User: The target is a DUF3954 domain-containing protein, possibly a single domain of it. The site is made mostly of strands and loops, with a short stretch of helix, and the binder is a nanobody.

Target sequence: MNKYGGTLTKISTLEVGTKFYVVNGAWDGEVVEKDGIKQLIVGRGRTIPLTGKNAEYELYIDIKKNA

Starting nanobody: QVQLVETGGGLVQAGGSLRLSCAASGNISGIITMGWFRQAPGKQRELVAAIRDSGITRYADSVKGRFTISRDNTKGSVYLQMNSLKPEDTAVYYCAAWNVSVSDELERYWGRGTQVTVSS

Predicted complex (target, then binder):
Amino acid sequence: MNKYGGTLTKISTLEVGTKFYVVNGAWDGEVVEKDGIKQLIVGRGRTIPLTGKNAEYELYIDIKKNA
Amino acid sequence: QVQLVETGGGLVQAGGSLRLSCAASGNISGIITMGWFRQAPGKQRELVAAIRDSGITRYADSVKGRFTISRDNTKGSVYLQMNSLKPEDTAVYYCAAWNVSVSDELERYWGRGTQVTVSS
Repeated sequence: MNKYGGTLTKISTLEVGTKFYVVNGAWDGEVVEKDGIKQLIVGRGRTIPLTGKNAEYELYIDIKKNA
Repeated sequence: QVQLVETGGGLVQAGGSLRLSCAASGNISGIITMGWFRQAPGKQRELVAAIRDSGITRYADSVKGRFTISRDNTKGSVYLQMNSLKPEDTAVYYCAAWNVSVSDELERYWGRGTQVTVSS
């Protein structure tokens, strides 16, 4: 059972194109690909690579349907 | 590093108002969202309100229409105006921020919290 709502999810496992709400951070996220590397969009104009430490990041999320 | 300091908590009668303030300091340029969470004894910490650097806001359903979050981008400050307070709003209120570090790492920062007590 999650503590914040949403589902605790390792973000690096999401398919490219997945859009979601981060419940425990109150922001919108999206998984994209850039130069063969999966990226997390964390805001307008900001991305982080889902590599290294970021590949293990887990967030409480709600997946957006038909985003 | 980001440091968050809350002020404005206290004891208030039901139906009253309080205004919480949160000042962020340190390397604040990477902050993507600031907001307020609350935790009552024996309950899970829950989102109350958040505001993005773009100005987009979100509220928990339980506080919509009663609470308003705002920010001062020049000061790195966020505020929570709490109106029509109810005993169930009693909790420790935490300022929180999500930040993207210079090393492209997501970071979450919490303040120490400020007690809000609403008496019936």

How should I read the comparisons?

Advisor: Every structure and every effect on binding here is computed, not measured. Each design is compared with the parent, meaning the best design so far. Numbering runs sequentially along each chain, without an antibody scheme, and every swap is in the nanobody.

User: Asp53 in CDR2 has no stable contact with the target. Would p.Asp53Tyr leave the nanobody binding any differently?

Advisor: Yes, it is predicted to bind far more weakly, so the starting design remains the parent. The variant has no reliable placement on the target. Losing a negative charge near target Arg46 may matter, as may the added bulk.

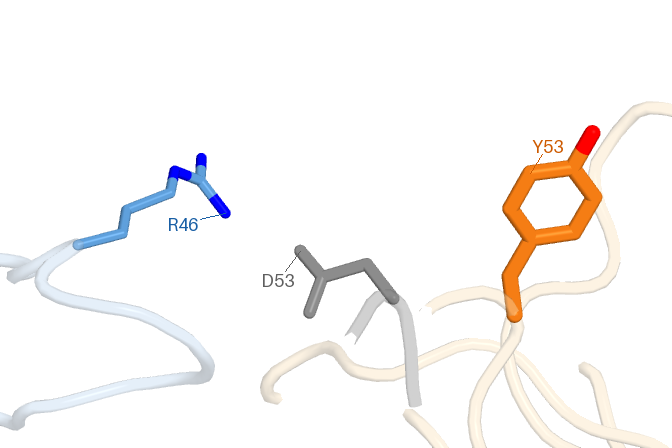
The p.Asp53Tyr swap beside target Arg46, with the old side chain gray, the new one orange and the target blue. Only one of the repeated predictions is pictured each time, with dashes for its possible hydrogen bonds; a bond that most other predictions lack is treated as absent in the text.

User: Ile31 in CDR1 just grazes target Arg46. Would p.Ile31Pro count as affinity-maturing?

Advisor: No, predicted affinity erodes sharply, and the parent stays. No dependable binding arrangement emerges. Proline restricts the backbone and removes its amide hydrogen, so it may distort the loop.

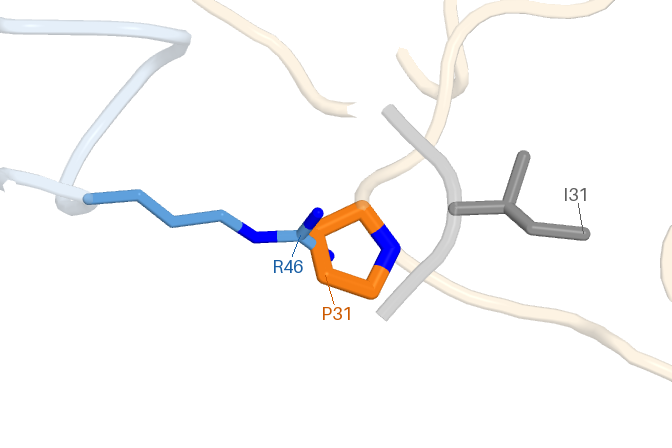
The p.Ile31Pro variant laid onto the parent's pose, near target Arg46.

User: Thr33 in CDR1 rests on target Trp27. In CDR3, Asn99 has no lasting contact, Asp104 lies against target Ile48 and bonds through its backbone to target Asn54, and Arg108 hydrogen-bonds to the backbone of target Asn24. Is binding diminished in p.Thr33Ser/p.Asn99Leu/p.Asp104Arg/p.Arg108Asp?

Advisor: No, predicted binding is enhanced, and this design becomes the parent. Ser33 stays on target Trp27 and adds a hydrogen bond to the backbone of target Gly25. Arg104 keeps the Asn54 bond, meets target Pro49 and hydrogen-bonds to the side chain and backbone of target Thr47. Asp108 bonds to target Tyr57, while Leu99 remains uninvolved.

Elsewhere, binder Asp53 reaches target Arg44, and binder Trp98 loses contact with target Tyr57 and Leu59. The new hydrogen bonds may help, but no single swap can take the credit.

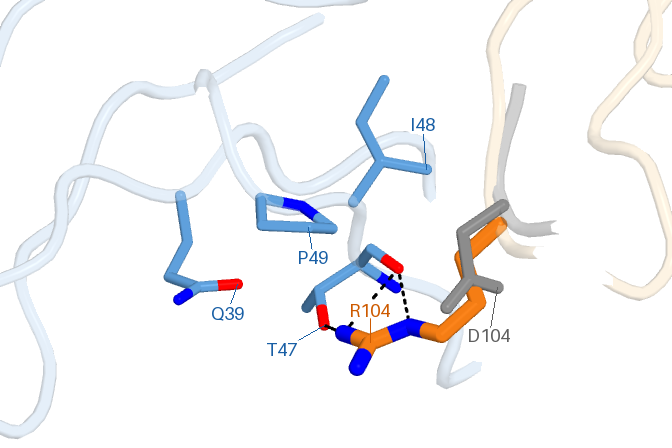
The p.Asp104Arg swap with target Gln39, Thr47, Ile48 and Pro49.

User: Ser54 in CDR2 only brushes target Arg44. Does p.Ser54Thr retain less affinity than the parent?

Advisor: Yes, it is predicted to retain less and is dropped. Threonine brushes the same arginine, so the contacts do not explain the loss.

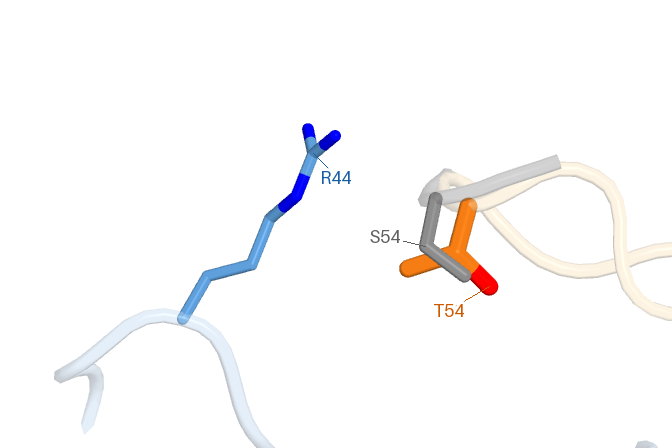
The p.Ser54Thr swap beside target Arg44.

User: Leu106 in CDR3 nestles against target Trp27, Ile48 and Tyr57, with its backbone bonded to target Asn54. Would p.Leu106Trp bind any differently?

Advisor: Yes, far more weakly in the prediction, so leucine stays. Tryptophan touches target Leu40, Ile48, Tyr57 and Leu59 but loses Trp27 and the Asn54 bond. A salt bridge from binder Asp53 to target Arg46 also goes. The large ring probably fits this hydrophobic patch poorly.

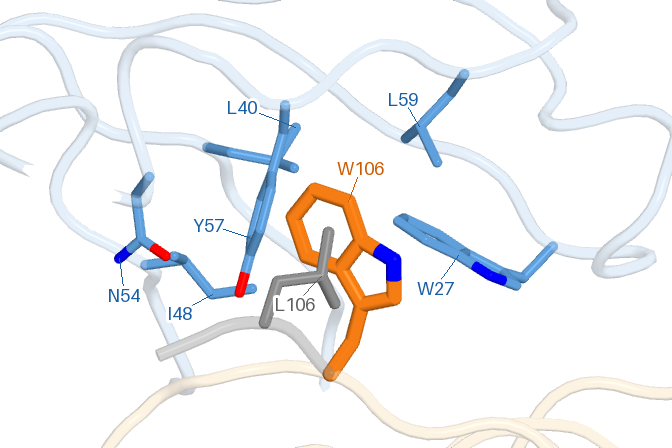
The p.Leu106Trp swap among target Trp27, Leu40, Ile48, Asn54, Tyr57 and Leu59.

User: Glu107 in CDR3 makes glancing contact with target Tyr57. Would p.Glu107Arg mature affinity?

Advisor: Yes, predicted affinity rises greatly, making this the new parent. Arg107 has no consistent target contact itself. In the nanobody framework, however, Phe37 gains contact with target Gly25, and Gln44 meets target Met1 and bonds to the backbone of target Asn2. The benefit may be indirect, since the contacts at position 107 do not account for it.

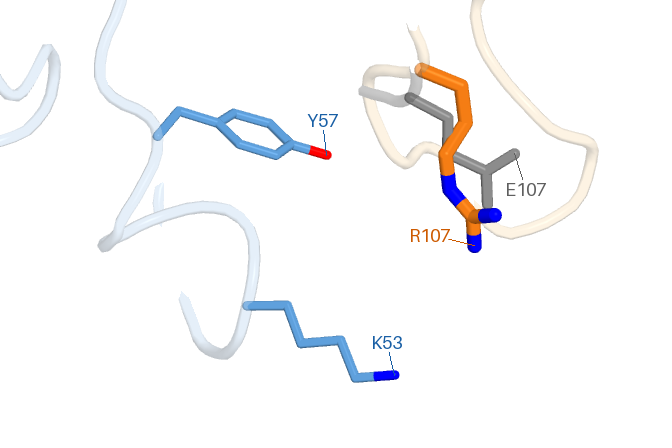
The p.Glu107Arg swap with target Lys53 and Tyr57.

User: In CDR2, Ala50 grazes target Ala26, while Arg58 leans on target Tyr21 and forms a salt bridge with target Asp28. In CDR3, Glu105 skims target Lys53, Asn54 and Tyr57, and Leu106 sits against target Trp27, Ile48, Tyr57 and Leu59. Is binding diminished in p.Ala50Gly/p.Arg58Lys/p.Glu105Ala/p.Leu106Phe?

Advisor: Yes, modelled binding is greatly diminished, and none of these swaps is kept. The complex is too uncertain to read contacts from. Phenylalanine may crowd the hydrophobic patch, but its effect cannot be separated from the others.

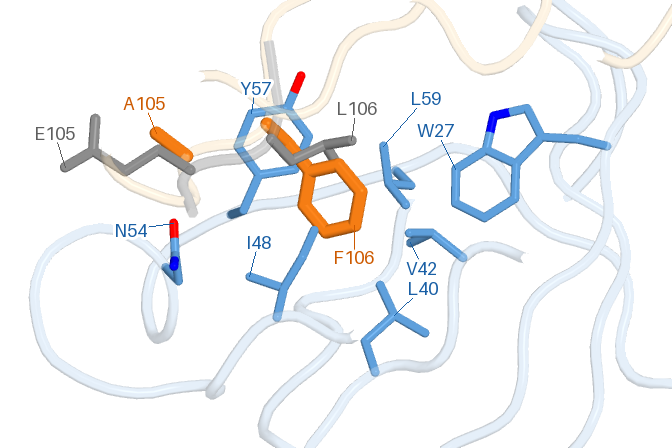
The p.Glu105Ala/p.Leu106Phe swaps with target Trp27, Leu40, Val42, Ile48, Asn54, Tyr57 and Leu59.

User: The backbone of Ile31 now bonds to target Arg46. Arg52 in CDR2 sits near that same positive charge, rests on target Trp27 and bonds to the backbone of target Val42. Arg104 engages target Thr47, Pro49 and Asn54, and Glu105 keeps its light contacts. Does p.Ile31Glu/p.Arg52Tyr/p.Arg104Met/p.Glu105Asp retain less affinity?

Advisor: Yes, far less by prediction, so the parent stands. The variant finds no convincing position on the target. Losing the hydrogen bonds of the two arginine side chains is a plausible cause, though no swap is isolated.

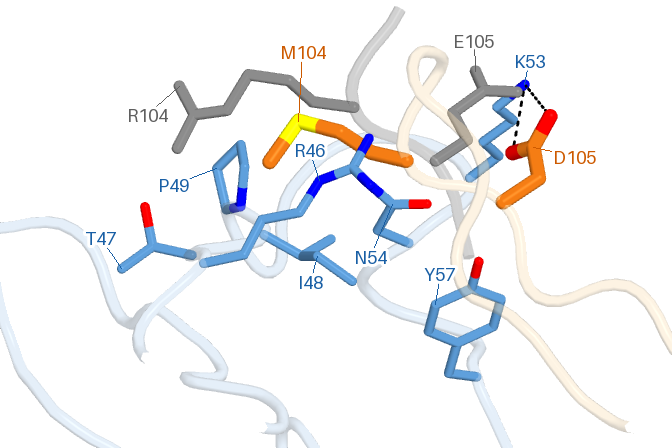
The p.Arg104Met/p.Glu105Asp swaps with target Arg46, Thr47, Ile48, Pro49, Lys53, Asn54 and Tyr57.

User: Val100 in CDR3 presses against target Ile48. Would p.Val100Leu change how the nanobody binds?

Advisor: Yes, it is expected to bind more weakly, and valine stays. Leucine still touches Ile48, but other contacts shift. Binder Ser33 moves its bond from target Gly25 to Ala26, binder Phe37 trades target Asn24 and Gly25 for Val23, and binder Leu47 meets target Asn24. The longer side chain may nudge the nanobody out of position.

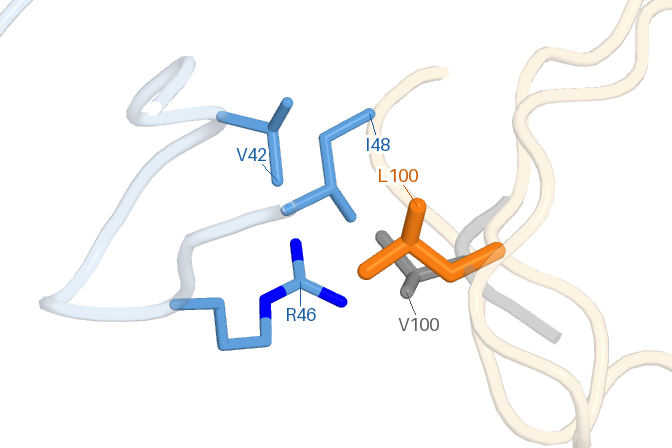
The p.Val100Leu swap with target Val42, Arg46 and Ile48.

User: Ser33 contacts target Gly25 and Trp27, and Asp53 lies against target Arg44 while pairing with target Arg46. Glu105 skims the surface beside Leu106, which occupies the hydrophobic patch. Would p.Ser33Asn/p.Asp53Ser/p.Glu105Asp/p.Leu106Asn be affinity-maturing?

Advisor: No, computed affinity erodes severely, and the parent is unchanged. No trustworthy pose results. The design removes a salt-bridging charge and puts a polar group at a hydrophobic position, either of which could hurt.

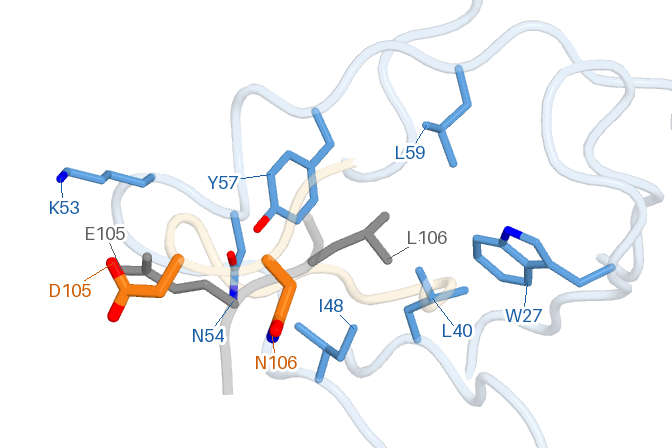
The p.Glu105Asp/p.Leu106Asn swaps laid onto the parent's pose, with target Trp27, Leu40, Ile48, Lys53, Asn54, Tyr57 and Leu59.

User: Leu106 touches target Trp27, Ile48, Tyr57 and Leu59, and its backbone bonds to that tyrosine. Is binding diminished with p.Leu106Asn alone?

Advisor: Yes, predicted binding is greatly diminished, so leucine remains. Again the nanobody cannot be placed reliably. This swap is enough for a large loss by itself, probably because a polar amide cannot replace leucine's hydrophobic packing. That does not show that the other three swaps were harmless.

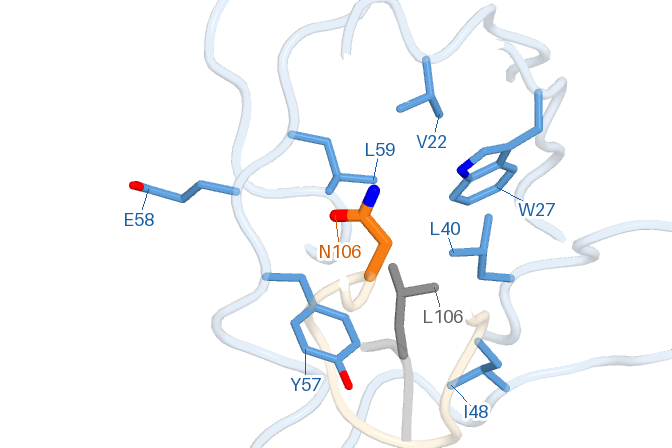
The p.Leu106Asn variant laid onto the parent's pose, with target Val22, Trp27, Leu40, Ile48, Tyr57, Glu58 and Leu59.

User: Starting from those same leucine contacts, does p.Leu106Ile retain less affinity?

Advisor: Yes, it is modelled to retain less and is set aside. Isoleucine keeps target Trp27, Ile48 and Tyr57 but loses Leu59 and the backbone bond. Binder Ser33, Phe37 and Leu47 shift as they do with p.Val100Leu. Isoleucine branches closer to the backbone than leucine, so shape seems to matter alongside hydrophobicity.

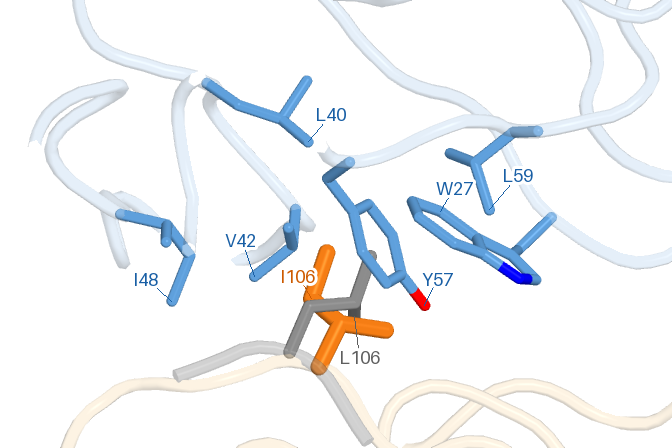
The p.Leu106Ile swap among target Trp27, Leu40, Val42, Ile48, Tyr57 and Leu59.

User: Val100 rests on target Ile48. Would p.Val100Tyr bind any differently from the parent?

Advisor: Yes, predicted binding is weaker, and the swap is not kept. Tyrosine spreads over target Val42, Arg46, Thr47 and Ile48 and bonds to the Thr47 backbone. However, the backbone of binder Gly30 loses its bond to target Arg46, and contacts shift at binder Ser33, Phe37 and Leu47. The local gains apparently fail to offset the disturbance elsewhere.

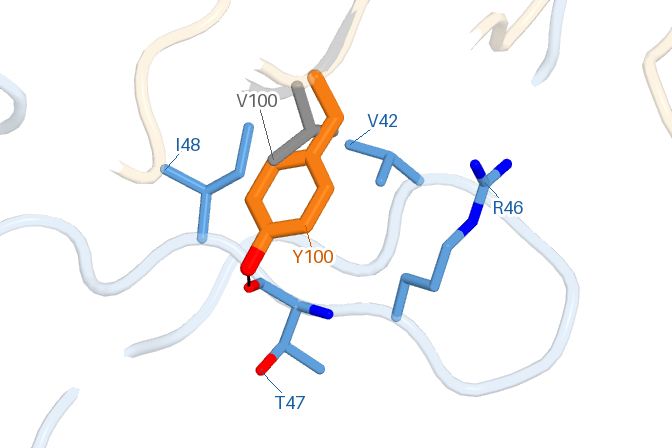
The p.Val100Tyr swap with target Val42, Arg46, Thr47 and Ile48.

User: Trp98 in CDR3 lies against target Asn24, Gly25, Trp27 and Leu59 and hydrogen-bonds to the Asn24 backbone. Would p.Trp98Tyr mature affinity?

Advisor: No, predicted affinity falls steeply, so tryptophan stays. Tyrosine bonds to the Asn24 side chain instead and keeps the packing except with Leu59. Binder Ile32 gains contact with target Arg46, while binder Asp53 no longer rests on target Arg44. Tyrosine probably cannot match the reach and hydrogen-bond geometry of tryptophan's double ring.

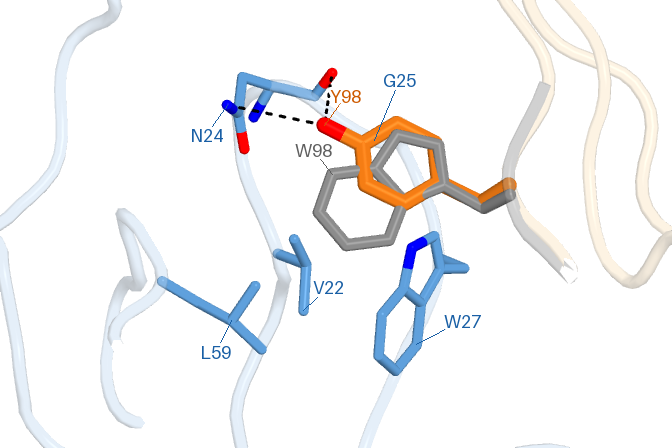
The p.Trp98Tyr swap with target Val22, Asn24, Gly25, Trp27 and Leu59.

User: Arg58 leans on target Tyr21 and forms a salt bridge with target Asp28. Is binding diminished in p.Arg58Val?

Advisor: No, computed binding is enhanced, and this becomes the parent. Valine gives up those contacts and merely grazes target Ala26. Binder Arg52 moves its hydrogen bond from the backbone of target Val42 to that of Ala26. A small, neutral neighbor may let Arg52 settle better, and salt bridges often contribute little because their charges must shed water to pair.

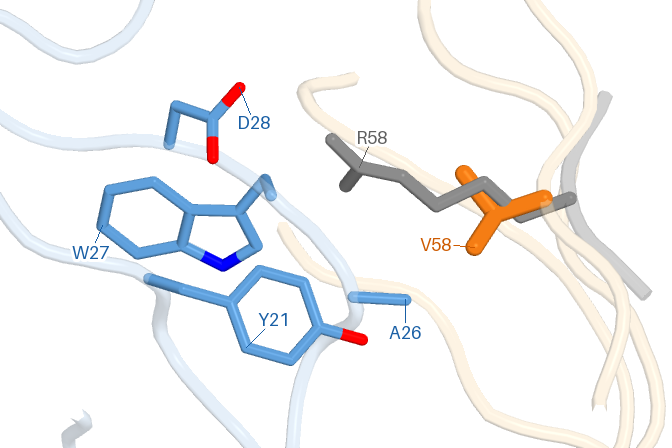
The p.Arg58Val swap with target Tyr21, Ala26, Trp27 and Asp28.

User: In this parent, Val100 still touches target Ile48. Does p.Val100Phe retain less affinity?

Advisor: Yes, it is expected to retain less, so valine is kept. Phenylalanine adds contact with target Val42 and Arg46, but the backbone bond from binder Gly30 to Arg46 disappears. As with leucine and tyrosine, extra bulk seems to cost contacts elsewhere.

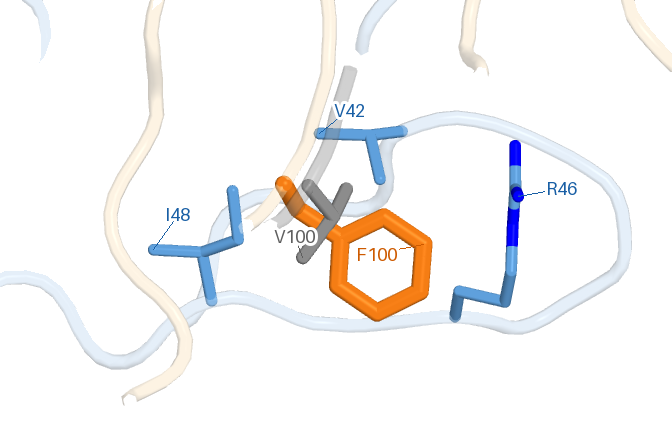
The p.Val100Phe swap with target Val42, Arg46 and Ile48.

User: Trp98 still bonds to the backbone of target Asn24 and covers target Asn24, Gly25, Trp27 and Leu59. Would p.Trp98Phe bind any differently?

Advisor: Yes, more weakly according to the prediction, and the parent holds. Phenylalanine preserves the packing but cannot donate the hydrogen bond. That loss probably explains the decline, even though binder Leu106 gains a backbone bond to target Asn54.

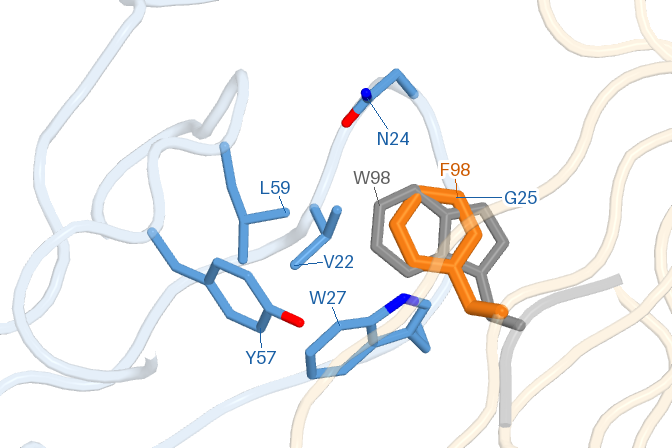
The p.Trp98Phe swap with target Val22, Asn24, Gly25, Trp27, Tyr57 and Leu59.

User: Ile32 in CDR1 touches target Trp27 and Val42, and Ala50 grazes target Ala26. Arg52 bonds to that alanine's backbone, rests on target Trp27 and pairs with target Asp28, while Leu106 fills its usual patch. Would p.Ile32Leu/p.Ala50Gln/p.Arg52Thr/p.Leu106Phe be affinity-maturing?

Advisor: No, predicted affinity erodes heavily, and the swaps are discarded. There is no credible complex to inspect. Changing several residues around target Trp27 may spoil the fit, but the blame cannot be assigned to one.

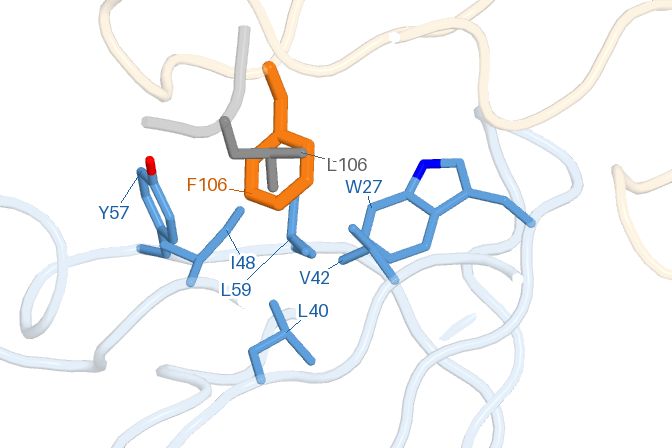
The p.Leu106Phe swap among target Trp27, Leu40, Val42, Ile48, Tyr57 and Leu59.

User: Which design comes out best overall?

Advisor: The one carrying p.Thr33Ser/p.Arg58Val/p.Asn99Leu/p.Asp104Arg/p.Glu107Arg/p.Arg108Asp. It is predicted to bind far better than the start, with a confidently modelled interface.

Its sequence: QVQLVETGGGLVQAGGSLRLSCAASGNISGIISMGWFRQAPGKQRELVAAIRDSGITVYADSVKGRFTISRDNTKGSVYLQMNSLKPEDTAVYYCAAWLVSVSRELRDYWGRGTQVTVSS

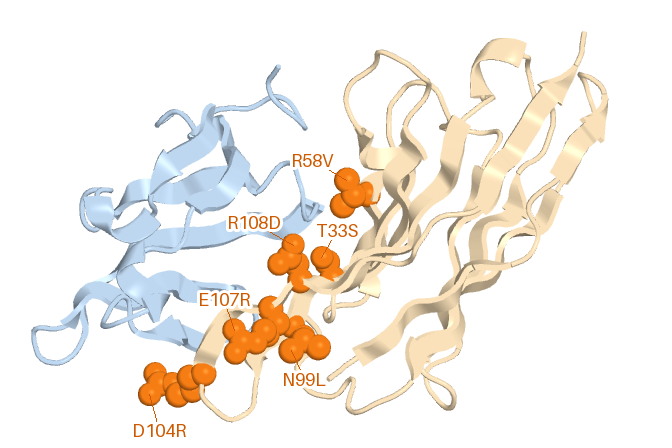
The whole final complex, with the target pale blue, the binder pale orange and side chains that differ from the start as orange spheres.

User: What does this target want from a binder?

Advisor: The predictions favor a close hydrophobic fit around target Trp27, Ile48, Tyr57 and Leu59. In the binder, that means leucine's particular shape at 106, compact valine at 100, and tryptophan at 98, which combines broad packing with a bond to the target backbone. Binder Ile32, Ser33 and Arg52 also surround target Trp27.

Around that core, the favored design pairs binder Arg52 with target Asp28, binder Asp53 with target Arg46, and binder Arg104 with target Thr47, while its framework meets the target's N-terminal loop. Valine at 58 and arginine at 107 each improve predicted binding despite little direct contact. Ser33, Leu99, Arg104 and Asp108 are supported only as a group.

The predictions disfavor larger side chains at binder position 100, smaller aromatics at 98, and bulky, polar or differently branched replacements at 106, along with proline at 31, tyrosine at 53 and threonine at 54. They favor preserving the fit of the whole interface over adding contacts at one spot.